# Substitutions in a minibinder against a Rhodobacterales phosphatase

The starting design was a 75-residue helical minibinder that laid its second and third helices against a phosphatase from Rhodobacterales. Every structure and binding outcome described here was predicted by computation rather than measured.

Target sequence: MDSILFSGGVQRRVSSKNWHSEIIAGGYRAVIFDCDGTLVDSSETHFKSFQAAVRAQGYDLNRRWYAHRTGLDRQSLLSAFSADVSGPFDVHLATRQSIDAFISTATEVSPIVATVELVQTIGQSHPLAVGTNAEVEVATASLQAINLLGYFDLVVSVSDDLPAKPAPDIFTRAIQKLGFPAAKTLVIEDSAEGVRAAVAAGSDVFQVIHC

Starting binder sequence: SESFERVLRAIDRILARGGSSDEAREETGAEFHELLLAYKAAGLLTPEERRELTEIFFRRQEARFRELRREAARR

Predicted complex (target, then binder):
Amino acid sequence: MDSILFSGGVQRRVSSKNWHSEIIAGGYRAVIFDCDGTLVDSSETHFKSFQAAVRAQGYDLNRRWYAHRTGLDRQSLLSAFSADVSGPFDVHLATRQSIDAFISTATEVSPIVATVELVQTIGQSHPLAVGTNAEVEVATASLQAINLLGYFDLVVSVSDDLPAKPAPDIFTRAIQKLGFPAAKTLVIEDSAEGVRAAVAAGSDVFQVIHC
Amino acid sequence: SESFERVLRAIDRILARGGSSDEAREETGAEFHELLLAYKAAGLLTPEERRELTEIFFRRQEARFRELRREAARR
């Protein structure tokens, strides 16, 4: 797996084979992981969960419409859907239904092997956190399904009444709770929104590249 | 658990030694997380206990910083 390191306004490619050595050489004291698209392959499970909630109210969810909005938190995504349909749509009901649908099928997610291996390696010597645009129950269900939840000392999410990425708040809060400077805290992300959030929080970030 | 209570007491000792500077914050954070990693490696704390202790550390550290700032402001 390949990645791009964002550090001090510069970018360079880093192979997943070198992530551990880069973390040591960079002097990072803590690591924060994104969940969806970084640790878990959950995109189909999320799509099906939103589709079920939308269909329960008599609509359908277009895959291309959804694919352009996968970075949004649930409320923002469902509110955007509500604004685009010509008819009534209960966002609160869809929120609950999509969360329940995701949790009931969370065992269908699969691990992203390279990042999961990094968690298992560096988690022996570094405190780890999750910073996610998903709700805490959604993120913990995914991490439980791949037997990874036990490695993390904290999970920070939109459930903490924080604005979603690309706002830095999720990462800023995780950095504060870990207790190390942002400059000594590394973020692992896959999305442009997440990279922007990490940079704005003052952290270096590996952006993983899916092939 | 007994391990949970031992770490709770250690949090108070760690924070009592720390000041309010960024360097002091990093030192207390490092000391807490080294302790937590040792208990994790020994299998003496559940993941839920480790997450709860991390939250407690953060809350008490923030309360300690507010106290120190008030004391500095009175001088």
């Amino acid at each position: 797996m390949d990645s791009i390191l964002f550090s001090g306004g510069v970018q360079r490619r880093v192979s997943s084979k070198n992530w551990h050595s880069e973390i040591i050489a960079g002097g990072y004291r803590a690591v924060i992981f994104d969940c969806d698209g970084t640790l878990v392959d959950s995109s189909e499970t999320h799509f099906k969960s939103f589709q079920a909630a939308v269909r329960a109210q008599g609509y359908d969810l277009n895959r291309r419409w959804y694919a352009h909005r996968t970075g949004l938190d649930r409320q923002s995504l469902l509110s955007a859907f509500s604004a685009d349909v010509s008819g009534p749509f209960d966002v609160h009901l869809a929120t609950r239904q999509s969360i329940d649908a995701f949790i009931s099928t969370a065992t269908e997610v699969s691990p992203i092997v390279a990042t999961v291996e990094l968690v298992q390696t560096i988690g022996q010597s570094h405190p780890l956190a999750v910073g996610t645009n998903a709700e805490v129950e959604v993120a913990t269900a995914s991490l439980q399904a791949i037997n990874l939840l036990g490695y993390f000392d904290l999970v920070v999410s939109v459930s903490d009444d924080l604005p979603a990425k690309p706002a830095p708040d999720i990462f800023t809060r995780a950095i504060q709770k870990l207790g190390f400077p942002a400059a000594k805290t590394l973020v692992i992300e896959d999305s442009a929104e997440g990279v922007r959030a990490a940079v704005a929080a003052g952290s270096d970030v590996f952006q993983v590249i899916h092939c | 658990s007994e391990s949970f209570e031992r770490v709770l007491r250690a949090i108070d000792r760690i924070l009592a030694r720390g000041g309010s500077s960024d360097e002091a914050r990093e030192e207390t954070g490092a000391e807490f997380h080294e302790l937590l990693l040792a208990y994790k490696a020994a299998g003496l704390l559940t993941p839920e206990e480790r997450r709860e202790l991390t939250e407690i550390f953060f809350r008490r550290q923030e309360a300690r910083f507010r106290e120190l700032r008030r004391e500095a402001a009175r001088r």

On helix 2, Glu26 formed salt bridges with target Arg29 and Lys184, while His33 and Leu37 rested on a surface including target Ser125, His126, Pro127 and Phe180. Helix 3 ran past target residues 149–154 toward Gln176 and Lys177. Each mutant was made from and compared with the reference, meaning the best design up to that point.

## p.Gly29Ile and p.Arg51Tyr

Binder Gly29, on helix 2, grazed target Gly179 and Phe180. Arg51, on helix 3, hydrogen-bonded to the backbone of target Leu149 and Phe152.

Computed binding went down sharply, and no reliable pose emerged. Tyrosine probably could not reproduce arginine's hydrogen bonds, though the branched isoleucine may also have interfered.

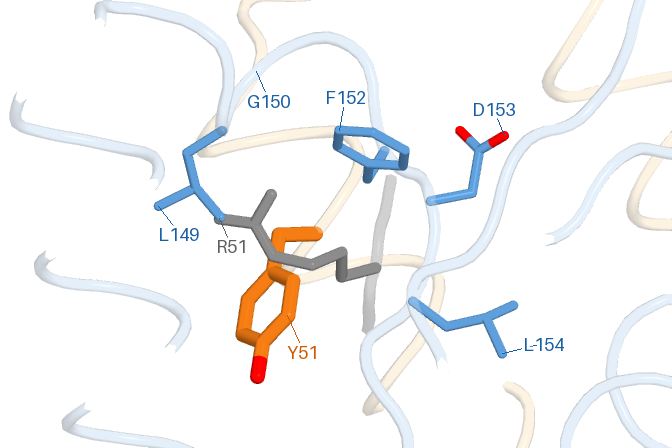
The p.Arg51Tyr site near target Leu149, Phe152 and Asp153, with the old side chain gray, the new one orange and target residues blue. Only one of the repeated predictions is pictured each time, with dashes for its possible hydrogen bonds; the text follows the consensus of the predictions, so the two can differ.

## p.Lys40Val and p.Arg50His

Lys40, on helix 2, donated a hydrogen bond to the backbone of target Gly123. Arg50, on helix 3, bonded to the target's Gly150 backbone and paired with its Asp153.

This mutant came out far behind in the prediction. It could not be placed with confidence, perhaps because both replacements gave up reach and positive charge.

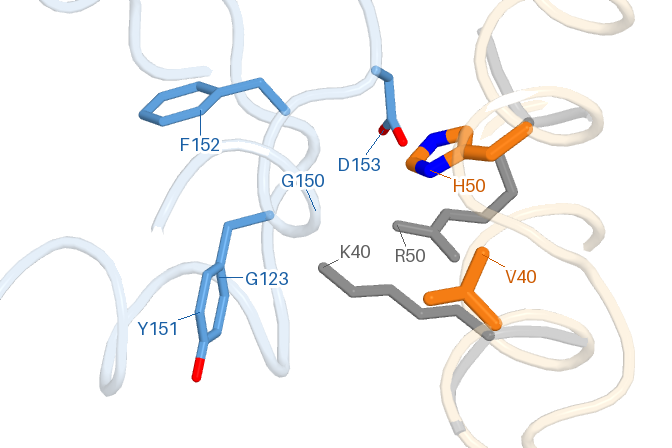
The p.Lys40Val and p.Arg50His mutant overlaid on the reference pose, near target Gly123, Gly150 and Asp153.

## p.Phe58Gln

Phe58, on helix 3, lay against target Gln176 and Lys177. With glutamine there, computed binding dropped steeply.

Gln58 kept only the Lys177 contact, and binder Thr54 gained one with target Leu154. A polar amide may have been a poor partner for the hydrocarbon stem of that lysine.

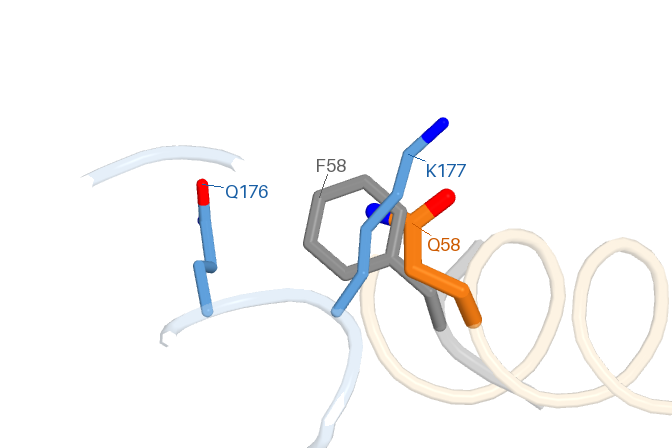
The p.Phe58Gln site beside target Gln176 and Lys177.

## p.Ala30Gly and p.Glu55Asp

Ala30, on helix 2, touched target Phe180, and Glu55, on helix 3, formed a salt bridge with target Lys177. The prediction was essentially level, so the starting design remained the reference.

Gly30 only brushed target Arg29 and Phe180, while Asp55 preserved the salt bridge. A shorter acid apparently sufficed.

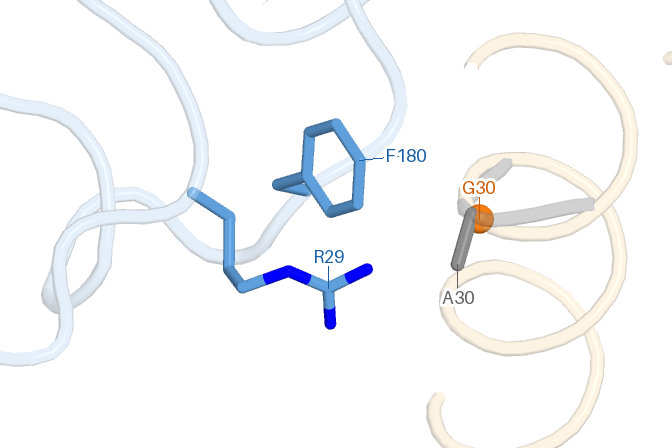
The p.Ala30Gly site beside target Arg29 and Phe180.

## p.Phe58Ala and p.Gln61Leu

Both substitutions fell on helix 3, where Phe58 leaned on target Gln176 and Lys177 and Gln61 had no lasting target contact. Computed binding went up greatly, and this mutant became the reference.

Ala58 still touched target Lys177, binder Glu55 added packing against that lysine, and Leu61 just reached target Gly179. Removing the ring may have let the helix settle, or leucine may have stabilized it. The modest contact changes did not explain so large a gain, and neither substitution was tested alone.

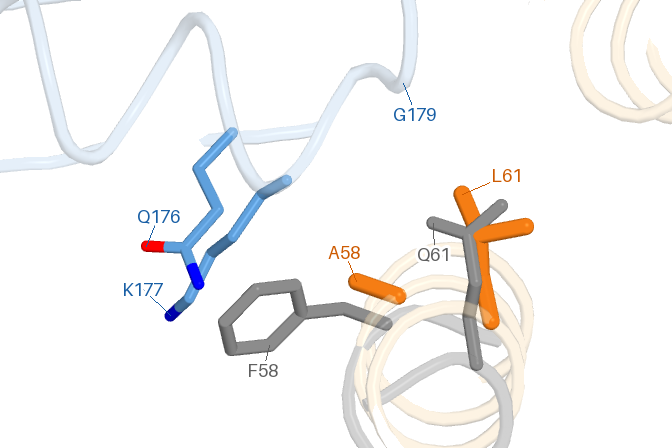
The p.Phe58Ala and p.Gln61Leu sites with target Gln176, Lys177 and Gly179.

## p.Arg25Pro and p.Lys40Tyr

Arg25, on helix 2, skimmed target Gln176 and Gly179, while Lys40 bonded to the target's Gly123 backbone. The pair finished far behind the new reference in the prediction.

Pro25 grazed target Gly179, and Tyr40 bonded to target Gly150 instead. Binder Arg50 gained a backbone bond to target Tyr151, while Arg51 lost its bond to target Phe152. Proline, which lacks a backbone NH, may have disturbed the helix, and losing the lysine probably hurt too.

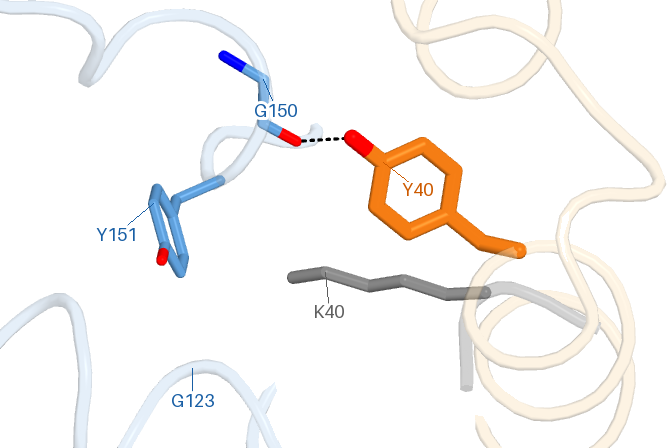
The p.Lys40Tyr site with target Gly123, Gly150 and Tyr151.

## p.Ala30Phe

Ala30 presented its methyl group to target Phe180. Enlarging it left computed binding about the same, and alanine was retained.

Phe30 rested on target Arg29 instead, apparently trading one contact for another of similar value.

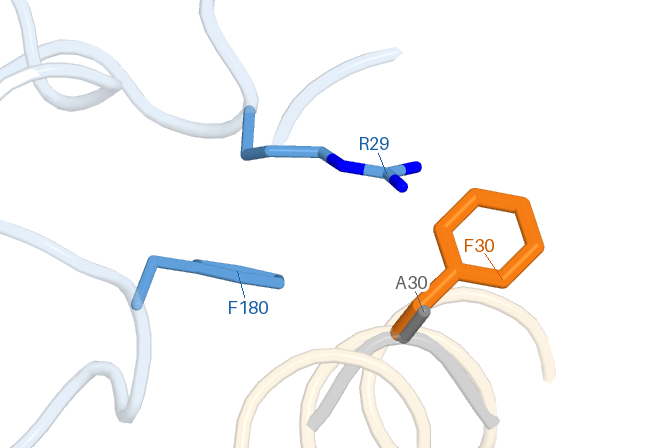
The p.Ala30Phe site near target Arg29 and Phe180.

## p.Gly29Ala

In the reference, binder Gly29 made only glancing contact with target Phe180. Alanine came out ahead in the prediction and was carried forward.

Ala29 nestled against target Gly179 and Phe180, and binder Arg25 gained a hydrogen bond to the backbone of target Gln176. The methyl likely filled a small gap, and alanine also favors a helix more than glycine does.

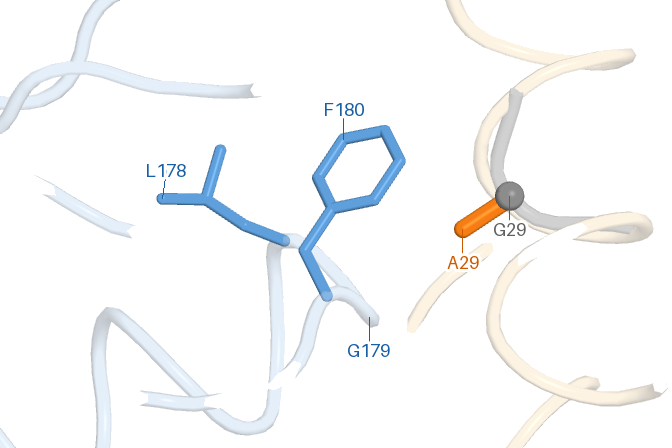
The p.Gly29Ala site facing target Leu178, Gly179 and Phe180.

## p.Ala29Tyr and p.Arg51Ser

Ala29 sat on target Gly179 and Phe180, while Arg51 held the backbone of target Leu149 and Phe152. Computed binding went down by a wide margin.

Tyr29 extended its packing to target Leu178, and binder Arg25 shifted its bond from target Gln176 to Gly179. Ser51 scarcely reached target Asp153 and Leu154, and binder Thr54 lost contact with Asp153. Losing arginine's backbone bonds was a plausible cause, although tyrosine's bulk could not be excluded.

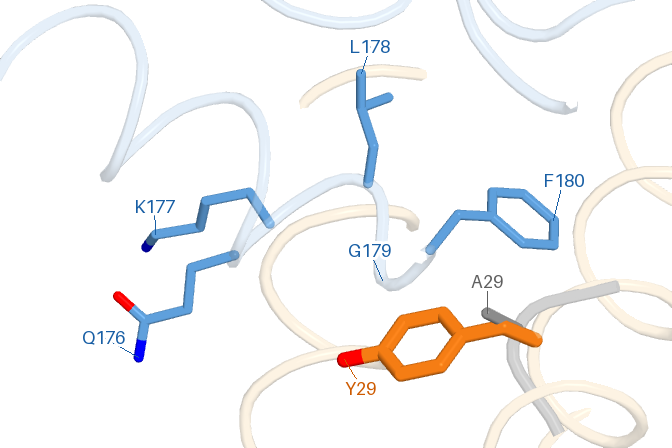
The p.Ala29Tyr site alongside target Gln176 through Phe180.

## p.Lys40Pro and p.Glu55Trp

Lys40 now bonded to the backbone of target Gly123 and Tyr151, and Glu55 paired with target Lys177. In the prediction, the mutant fell far behind.

No dependable pose was found. Proline probably strained helix 2 while removing lysine's bonds, and tryptophan could not supply a salt bridge.

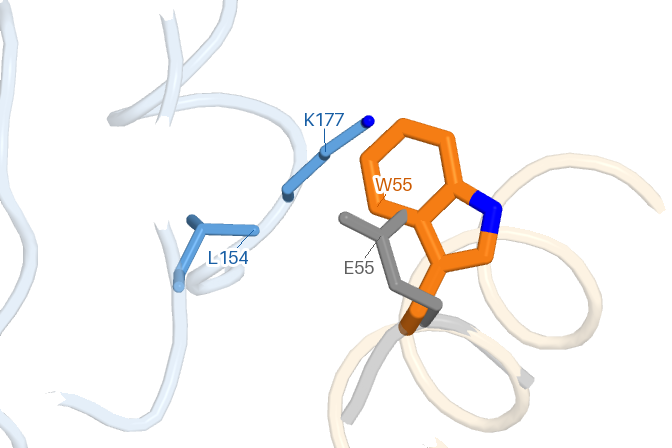
The p.Glu55Trp site overlaid on the reference pose, near target Leu154 and Lys177.

## p.Lys40Arg and p.Arg50Gly

Lys40 engaged target Gly123 and Tyr151, while Arg50 engaged target Gly150 and Asp153. Computed binding hardly moved, and the reference stayed.

Gly50 had no persistent contact, but Arg40 took over both the Gly150 backbone bond and the Asp153 salt bridge. This suggested that the patch could accept an arginine from either helix.

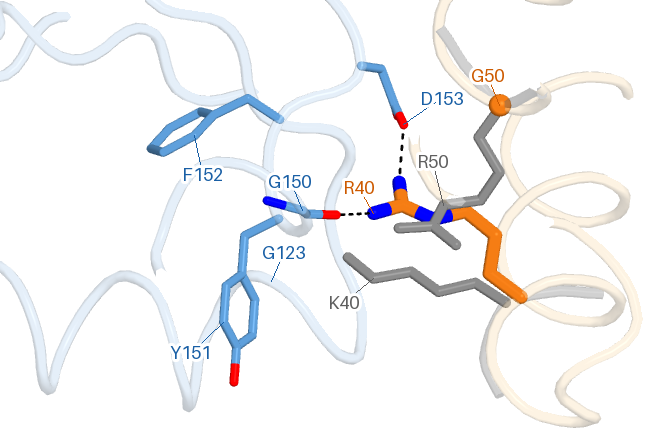
The p.Lys40Arg and p.Arg50Gly sites around target Gly123, Gly150, Tyr151 and Asp153.

## p.Arg25Lys and p.Ala30Leu

Arg25 bonded to the target's Gln176 backbone, and Ala30 touched target Phe180. The mutant roughly tied in the prediction and was not kept.

Lys25 only brushed target Gly179, while Leu30 contacted target Arg29 and Phe180. Either the lost hydrogen bond mattered little or the added packing offset it.

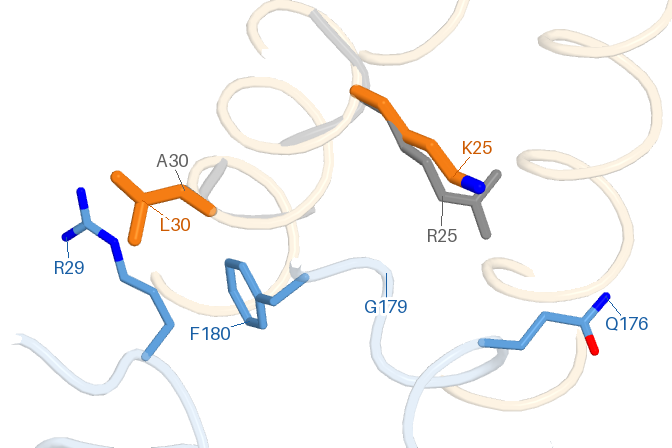
The p.Arg25Lys and p.Ala30Leu sites with target Arg29, Gln176, Gly179 and Phe180.

## p.Lys40Ile

The amino group of Lys40 reached the backbone of target Gly123 and Tyr151. With this single substitution, computed binding went down heavily.

The mutant had no trustworthy pose. Isoleucine's side chain cannot donate hydrogen bonds, so the likely requirement was a long, positively charged donor. That also fitted the valine, tyrosine, proline and arginine mutants.

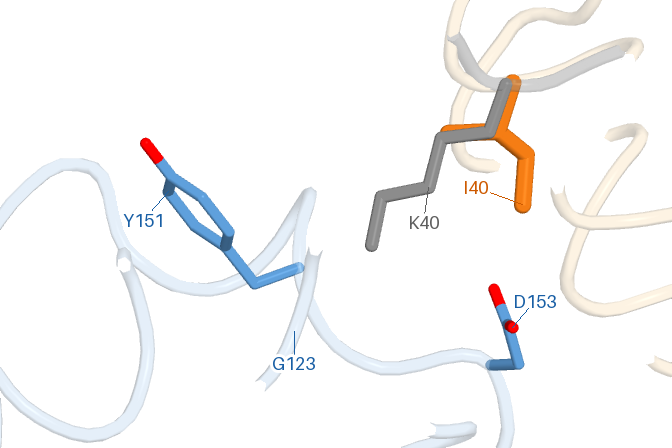
The p.Lys40Ile mutant overlaid on the reference pose, near target Gly123, Tyr151 and Asp153.

## p.Arg25Met and p.Ala58Lys

Arg25 held the backbone of target Gln176, and Ala58 lay against target Lys177. The prediction put this combination far behind.

Met25 merely grazed target Gly179, while Lys58 still contacted Lys177. Binder Arg51 and Thr54 lost their packing on target Leu149 and Asp153, respectively. Repulsion between the lysines may have shifted helix 3, though methionine's share remained unresolved.

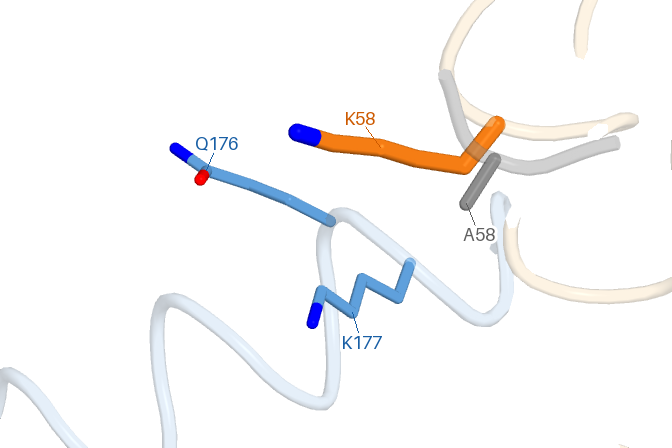
The p.Ala58Lys site beside target Gln176 and Lys177.

## p.Ala30Trp

Ala30, resting on target Phe180, was replaced with the largest side chain. Computed binding was about unchanged, and the reference stood.

Trp30 lay against target Arg29 and Phe180. The position seemed to have room for bulk without gaining much from it.

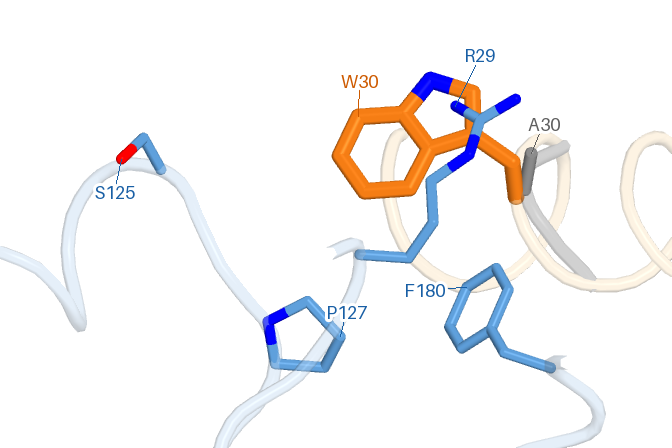
The p.Ala30Trp site with target Arg29, Ser125, Pro127 and Phe180.

## The best design and what the target favored

The best design carried p.Gly29Ala, p.Phe58Ala and p.Gln61Leu. It came out far ahead of the start in the prediction, with a confidently modelled interface.

Final binder sequence: SESFERVLRAIDRILARGGSSDEAREETAAEFHELLLAYKAAGLLTPEERRELTEIFARRLEARFRELRREAARR

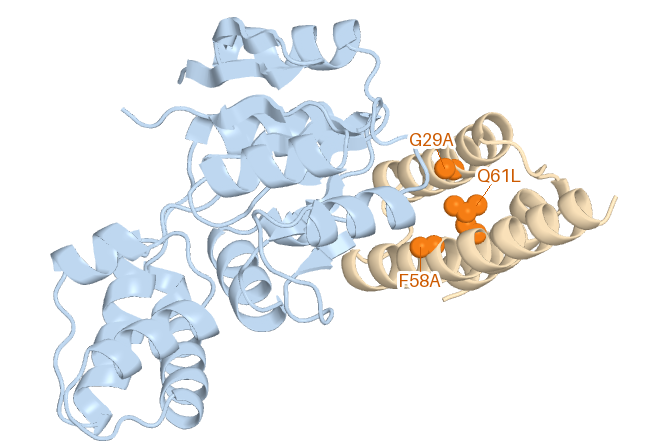
The whole final complex, with the target pale blue, the binder pale orange and side chains differing from the start as orange spheres.

The predictions favored long, positively charged hydrogen-bond donors facing the target's backbone at Gly123 and Leu149 through Phe152. The evidence was clearest for binder Lys40, since Arg51 was changed only in pairs. Arg50 served target Asp153, but could be spared when Arg40 took its place.

Around target Phe180, the predictions preferred alanine to glycine at binder position 29, while position 30 tolerated sizes from glycine to tryptophan. Binder Glu26, His33 and Leu37 also carried the interface but were never varied. Near target Lys177, the favored arrangement was an acid at binder position 55, with Ala58 and Leu61 together.

The clearest things to avoid were isoleucine at binder position 40 and glutamine at 58. Paired substitutions also argued against other uncharged residues at 40, prolines in helix 2, removing Arg51, and placing a positive charge against target Lys177.